Biochemist: The target is a DUF1488 domain-containing protein from Burkholderiaceae.

Target sequence: MANPFGWLFVRDGNDVLFNMAYGNKAVQVRVTHEALCDALGSSGSMSGDEDAIINNRDQIFKIALAKANAGEGPPIVIRRADLAA

Starting minibinder: SHLTPEEKREALDFLIYSIEMALNHMVKKGQDTHDAAKRVEVLLKGLVPEEGELIDELVEAFKKGDEEKVRELLKKIRAAQ

Co-folded model of the target and the binder:
């Protein structure tokens, strides 16, 4: 399902930047190219990156919120290492 | 797919915030805005199709990186709700 939440995804180099809304909270997130392709299974196209983010949004939000709560300022960066079990 | 008027306004507020932050980022980084402008058009026309003329003006301003004009046009779109 492509973009059911109305999120605006933009490029930041090879990374993707967007605002993530969850409940009554919003956080600006940048997902690195390596996270998208190596951890989230993206093809590397913009639509593949968007799908990878949407399909993994719960995990991404949990990590982003934890980083924000730990004091990281926006954009909250989601790297491949953050998605490793 | 039916949003209440309040749900539509909330979604629009979030989208407005996202458009402004995205354009600010792209202008600061000197990034091309044309692909993002296409995405902005799709999202706004999906949410507020009745505002098509204002959306067309906004898309042109977004392509030019004119943050002040985009903010002005987003205010007008929001006020129509």
């Amino acid at each position: 399902m492509a973009n059911p939440f109305g999120w605006l995804f933009v490029r930041d180099g090879n990374d993707v930047l967007f605002n993530m809304a969850y409940g009554n909270k919003a956080v600006q997130v940048r997902v690195t190219h390596e996270a998208l392709c190596d951890a989230l299974g993206s093809s590397g196209s913009m639509s593949g990156d968007e799908d990878a983010i949407i399909n993994n949004r719960d995990q991404i939000f949990k990590i982003a919120l934890a980083k924000a709560n730990a004091g990281e300022g926006p954009p909250i960066v989601i790297r491949r290492a953050d998605l490793a079990a | 797919s039916h949003l209440t008027p309040e749900e539509k306004r909330e979604a629009l507020d979030f989208l407005i915030y996202s458009i402004e932050m995205a354009l600010n980022h792209m202008v600061k980084k000197g990034q091309d805005t044309h692909d993002a402008a296409k995405r902005v058009e799709v999202l706004l026309k999906g949410l507020v199709p009745e505002e098509g003329e204002l959306i067309d003006e906004l898309v042109e301003a977004f392509k030019k990186g004119d943050e002040e004009k985009v903010r002005e046009l987003l205010k007008k779109i929001r006020a129509a709700q």

Structural biologist: Every structure and binding outcome here is a computational prediction, not a measurement.

Biochemist: I need a binder at least as good as the starting design. Does K29L clear that bar?

Structural biologist: No, it is predicted to fall short. Lysine and leucine in this first-helix position both only graze target D12. Losing a positive charge near that aspartate may be the cost.

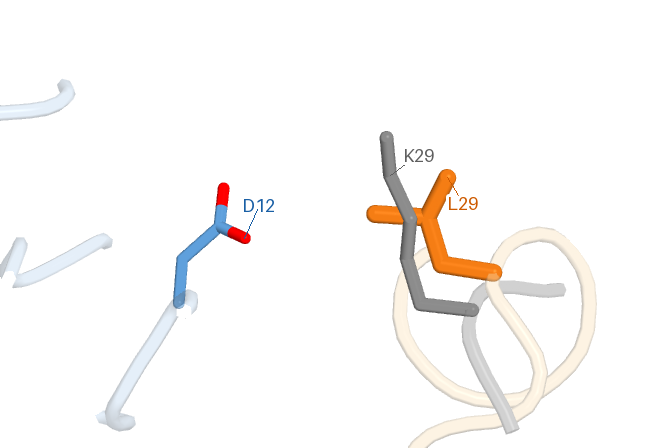
K29L beside target D12, with the old side chain gray, the new one orange and target residues blue. The close-ups each come from a single predicted structure, whose polar contacts are dashed; a bond that most other predictions lack is treated as absent in the text.

Biochemist: Does binding get worse or better with F14V?

Structural biologist: Most likely neither. In the first helix, F14 lies against target W7, N19, M20, A21 and A26, while valine reaches only A21 and N24. Binder L15 and L47 pick up target F5, which may compensate. The starting design remains the incumbent.

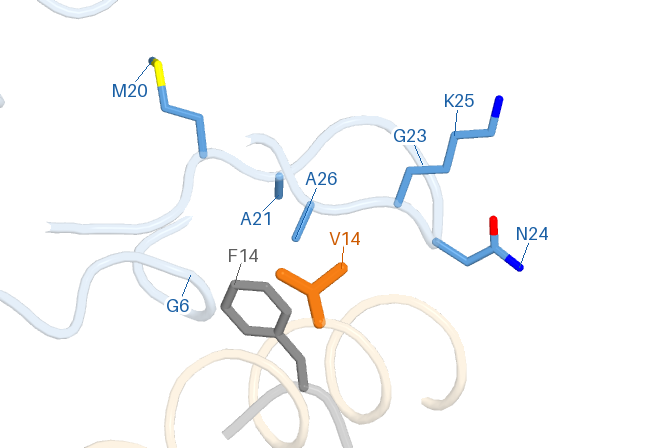
F14V with target M20, A21, N24 and A26.

Biochemist: Is R39K worth making?

Structural biologist: Not for binding; no change is expected. R39, in the second helix, touches target M46 and forms a salt bridge with target E50. Lysine gives up M46 but keeps the bridge, which apparently suffices.

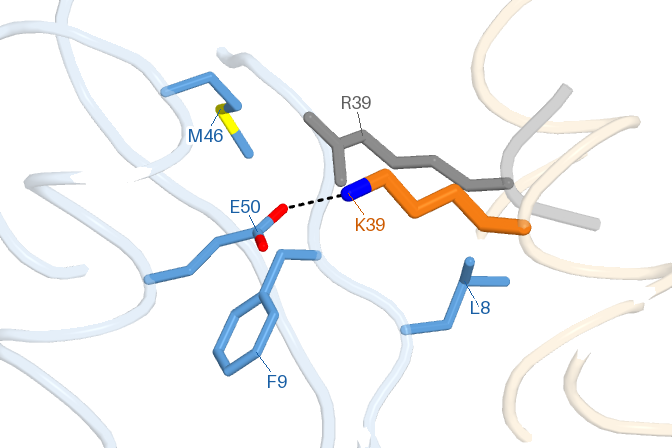
R39K with target M46 and E50.

Biochemist: Relative to the incumbent, is S18K tighter or looser?

Structural biologist: Far looser, by prediction. S18, in the first helix, hydrogen-bonds to target N19. With lysine, no reliable bound arrangement emerges, so I can only infer that a long, charged chain fits poorly here.

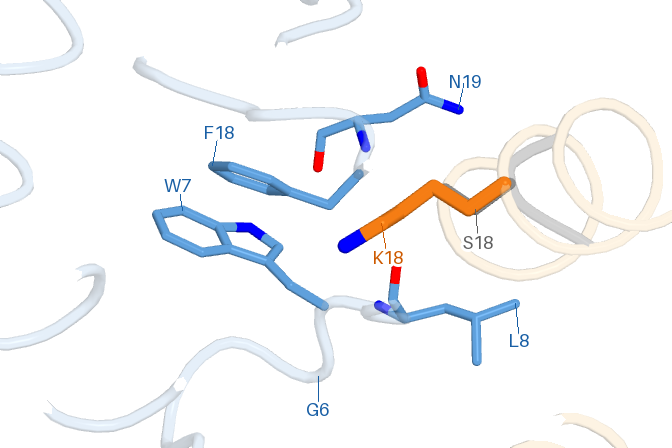
S18K laid onto the earlier design's pose, with target G6, L8 and N19.

Biochemist: How would you tag R39L: better, worse or tie?

Structural biologist: Worse, with a large predicted loss. Leucine rests against target L8 but loses M46 and the E50 salt bridge. Since lysine was tolerated, the positive charge probably matters.

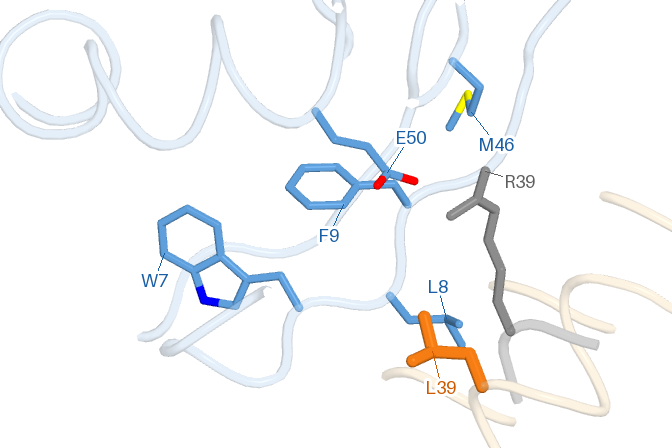
R39L with target L8, M46 and E50.

Biochemist: Does A36F at least match the incumbent?

Structural biologist: No, it is predicted to bind less well. A36, in the second helix, hardly reaches target L8 and V10. Phenylalanine presses against both, and binder M21 gains target N19. The added contacts don't explain the loss, though a rigid ring may be awkward here.

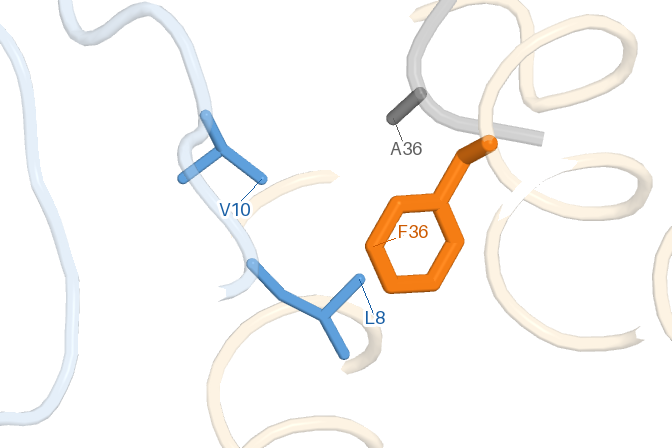
A36F with target L8 and V10.

Biochemist: Which way does binding move with I19W?

Structural biologist: Most likely far down. I19, in the first helix, only brushes target L8, and tryptophan leaves the binder's placement uncertain. Its bulk may disturb the interface or the binder's own packing.

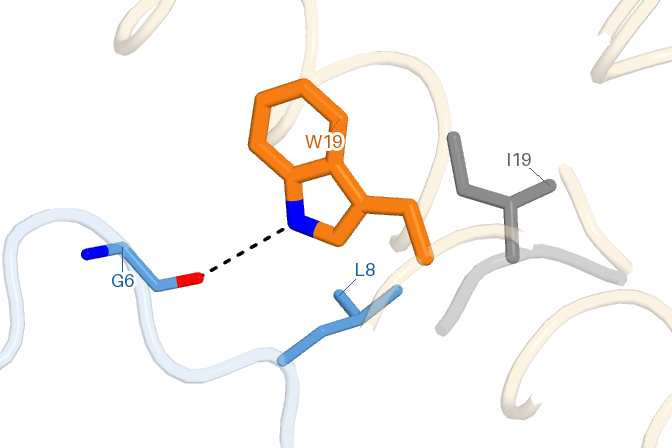
I19W with target G6 and L8.

Biochemist: I'm thinking about A36I. Is it worth it?

Structural biologist: Not for binding, which is predicted to stay about level. Isoleucine closes the gap that alanine leaves to target L8 and V10, and binder F14 gains target G6. Extra hydrophobic contact alone seems to buy nothing here.

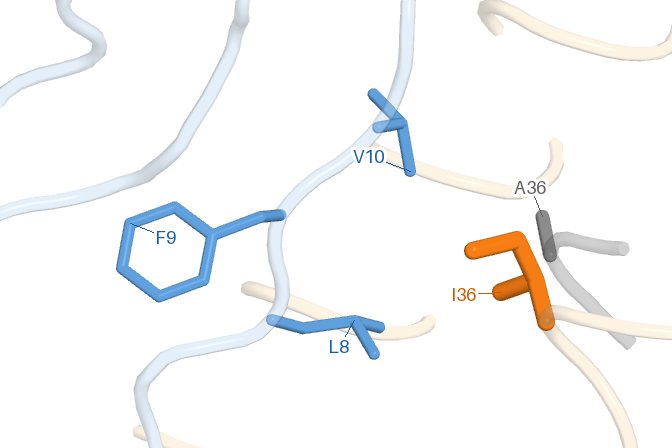
A36I with target L8, F9 and V10.

Biochemist: Is F14Y a tighter or a looser binder?

Structural biologist: Looser, in the model. Tyrosine keeps target N19 and A21, adds N3 and hydrogen-bonds to the N19 backbone, but loses W7, M20 and A26. Accommodating the hydroxyl may pull the ring off its largely nonpolar patch.

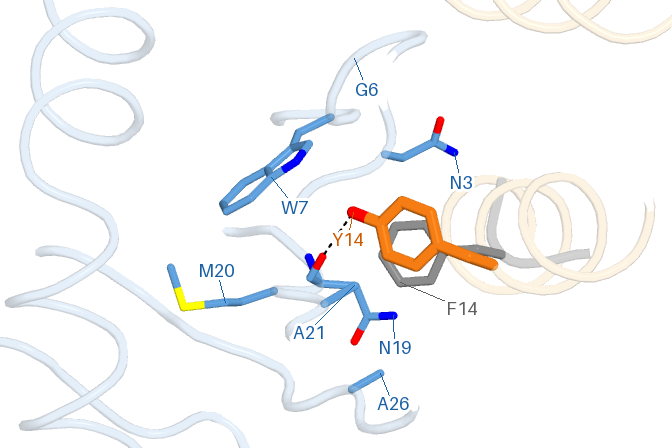
F14Y with target N3, W7, N19, M20, A21 and A26.

Biochemist: Is H25W better, worse or a tie?

Structural biologist: Much worse, as predicted. H25, in the first helix, sits against target D12 and L17. Tryptophan yields no dependable docking, perhaps because its double ring is too large for the site.

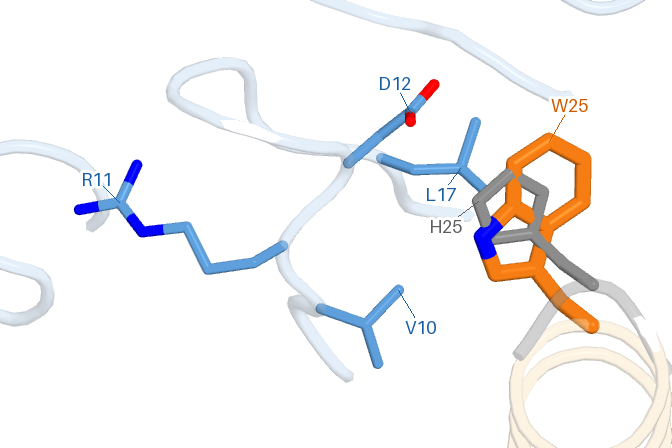
H25W with target V10, R11, D12 and L17.

Biochemist: Does K69R meet the incumbent's standard?

Structural biologist: Yes, and it is predicted to surpass it. Neither side chain at this fourth-helix position keeps contact with the target. Elsewhere, binder F14 and L15 gain target G6, and binder L47 gains target F5. The effect seems indirect, and the contacts don't reveal how it arises. This design becomes the incumbent.

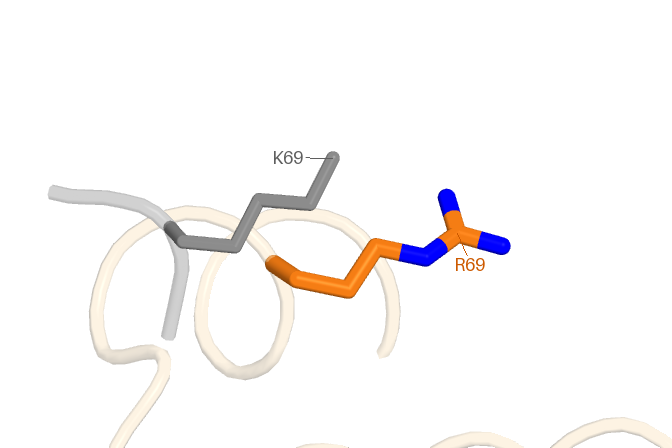
K69R, with no target residue close enough to draw.

Biochemist: On that background, does S18N make binding worse or better?

Structural biologist: Better, most likely. Asparagine keeps serine's hydrogen bond to target N19, adds one to the G6 backbone and touches L8. Binder I19 and L43 also gain target L8, while binder F14 loses target G6 and A26. A compact, neutral amide seems able to bridge partners where lysine didn't fit. The incumbent now carries K69R+S18N.

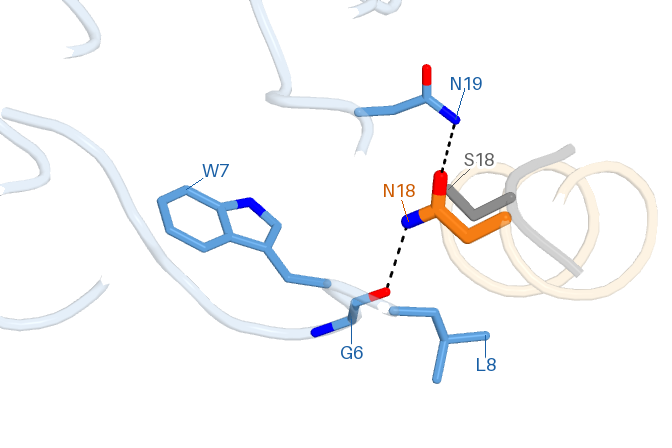
S18N with target G6, L8 and N19.

Biochemist: Would F14D be worthwhile?

Structural biologist: Probably not; binding is predicted to fall sharply. Phenylalanine covers target W7, N19, M20 and A21, whereas aspartate scarcely reaches A21, though binder M21 gains target N19. Valine was tolerated earlier, so charge is a likelier problem than size alone.

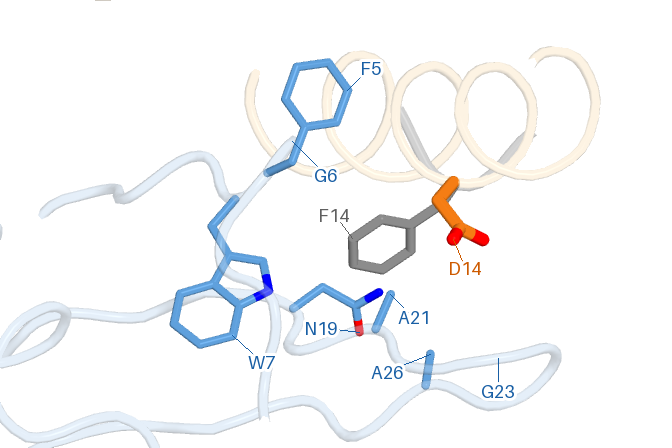
F14D with target W7, N19 and A21.

Biochemist: Does L43Y bind more tightly or more loosely?

Structural biologist: Much more loosely, by prediction. L43, in the second helix, contacts target G6 and L8. Tyrosine keeps L8 and hydrogen-bonds to target E50. Binder F14 and L15 gain target G6, and binder R39 bridges to E50. But binder A11, A22 and H25 lose target F5, L8 and V10, respectively. The larger ring may shift the binder, costing more packing than the new bonds repay.

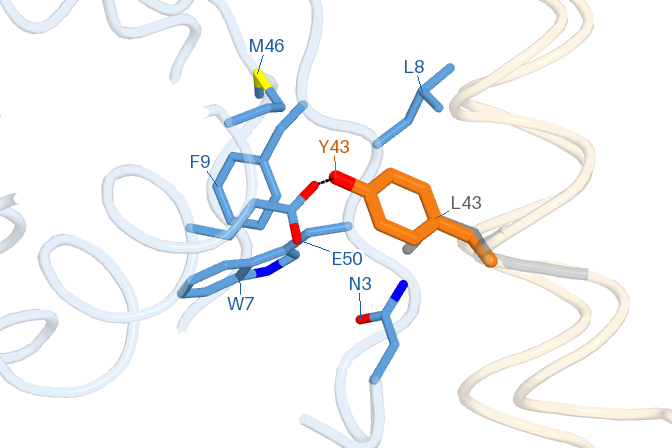
L43Y with target L8, M46 and E50, the old binder laid onto the new pose.

Biochemist: What tag does H25Q get?

Structural biologist: Worse, by a wide predicted margin. Histidine now lies against target V10 and D12 and hydrogen-bonds to the R11 backbone; glutamine touches only L17. Binder M21 gains target N19, but binder A11 loses target F5. Taken with tryptophan's result, this suggests a need for a small polar ring.

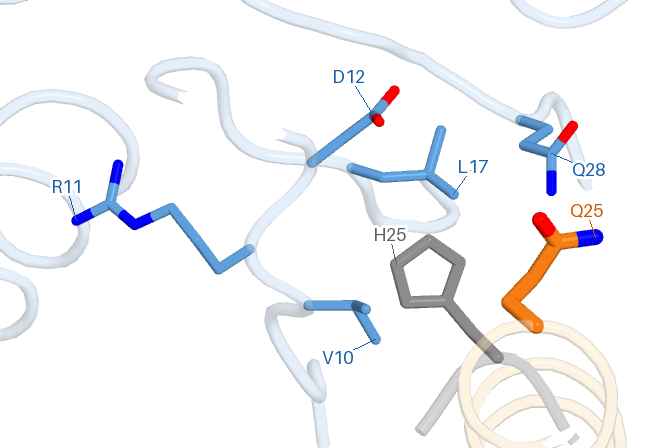
H25Q with target V10, R11, D12 and L17.

Biochemist: Is L74A at least as good as the incumbent?

Structural biologist: No, it is predicted to fall far short. Neither residue at this fourth-helix position has a lasting target contact, so the interface offers no explanation. Leucine may support the binder's own fold.

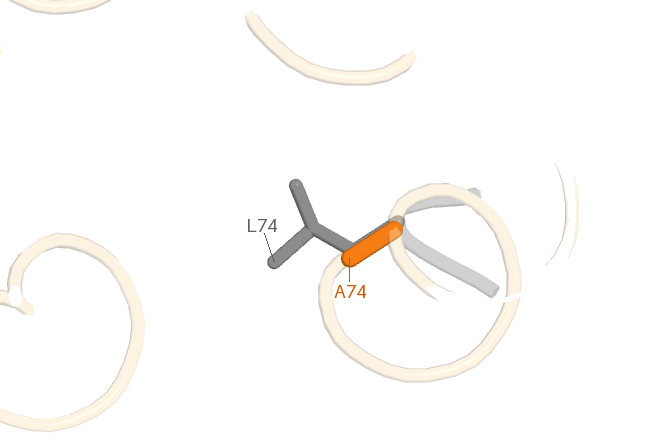
L74A, with no target residue close enough to draw.

Biochemist: Does binding improve or decline with R39F?

Structural biologist: It most likely declines steeply. In this incumbent, R39 leans on target L8 without the E50 bridge, yet phenylalanine leaves no trustworthy bound pose. Both hydrophobic replacements fare badly, suggesting that a flexible, positive chain matters beyond that one salt bridge.

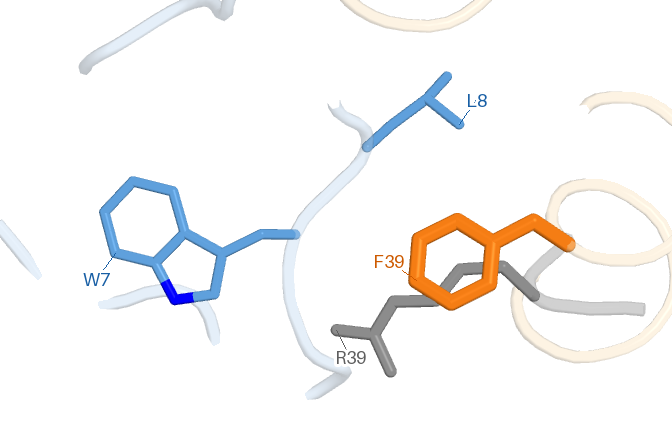
R39F with target W7 and L8.

Biochemist: Is A36R worth a try?

Structural biologist: Probably, yes; a gain in binding is predicted. Alanine makes no stable target contact here, while arginine hydrogen-bonds to the backbone of target F9 and forms a salt bridge with E50. Binder N18 and I19 lose target L8, and binder L43 loses target G6. Arginine's reach and charge seem to supply what phenylalanine and isoleucine couldn't. A36R joins the incumbent.

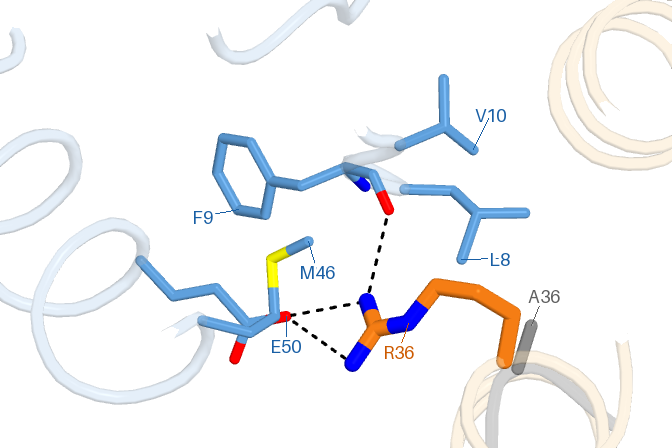
A36R with target F9 and E50.

Biochemist: Against that incumbent, is Q31R tighter or looser?

Structural biologist: It is predicted to be far looser. Q31, in the loop between the first two helices, hydrogen-bonds to the backbone of target R11. Arginine touches R11 but loses that bond, and the like charges may repel.

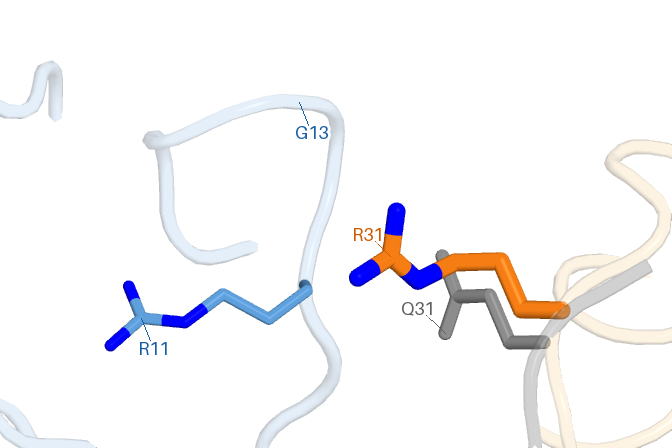
Q31R with target R11 and G13.

Biochemist: Which design is best overall?

Structural biologist: S18N+A36R+K69R, which has a confidently modelled interface and is predicted to bind far better than the start.

Final sequence: SHLTPEEKREALDFLIYNIEMALNHMVKKGQDTHDRAKRVEVLLKGLVPEEGELIDELVEAFKKGDEERVRELLKKIRAAQ

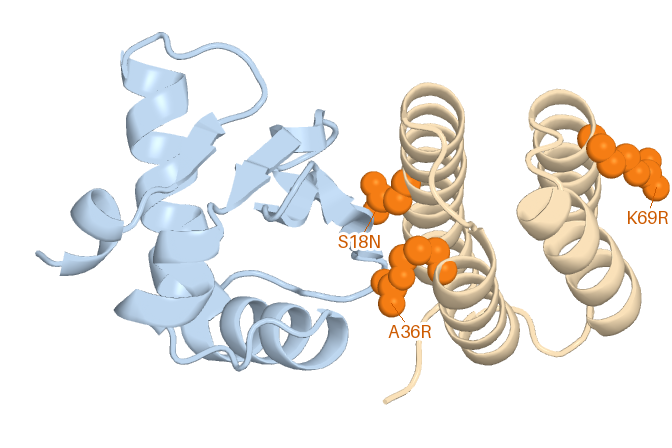
The final complex, with the target pale blue, the binder pale orange and the side chains that differ from the start as orange spheres.

Biochemist: What does this target want from a binder?

Structural biologist: The predictions favor nonpolar cover for its strand residues, anchored by well-placed polar bonds. Binder A22, R39 and V40 cover target L8, binder M26 covers target V10, and binder A11 and L47 meet target F5. Binder position 14 suits a nonpolar side chain, with phenylalanine spanning target W7 and N19 to A21.

For the anchors, they favor asparagine at 18 for target G6 and N19, histidine at 25 and glutamine at 31 for the target R11 backbone, and arginine at 36 for target F9 and E50. Position 39 prefers a flexible positive chain. Keep K29, and away from the interface, R69 and L74.

The predictions argue against charge or a hydroxyl at 14, lysine at 18, arginine at 31, hydrophobic replacements at 39, and large rings at 19, 25, 36 and 43, even where those rings add contacts.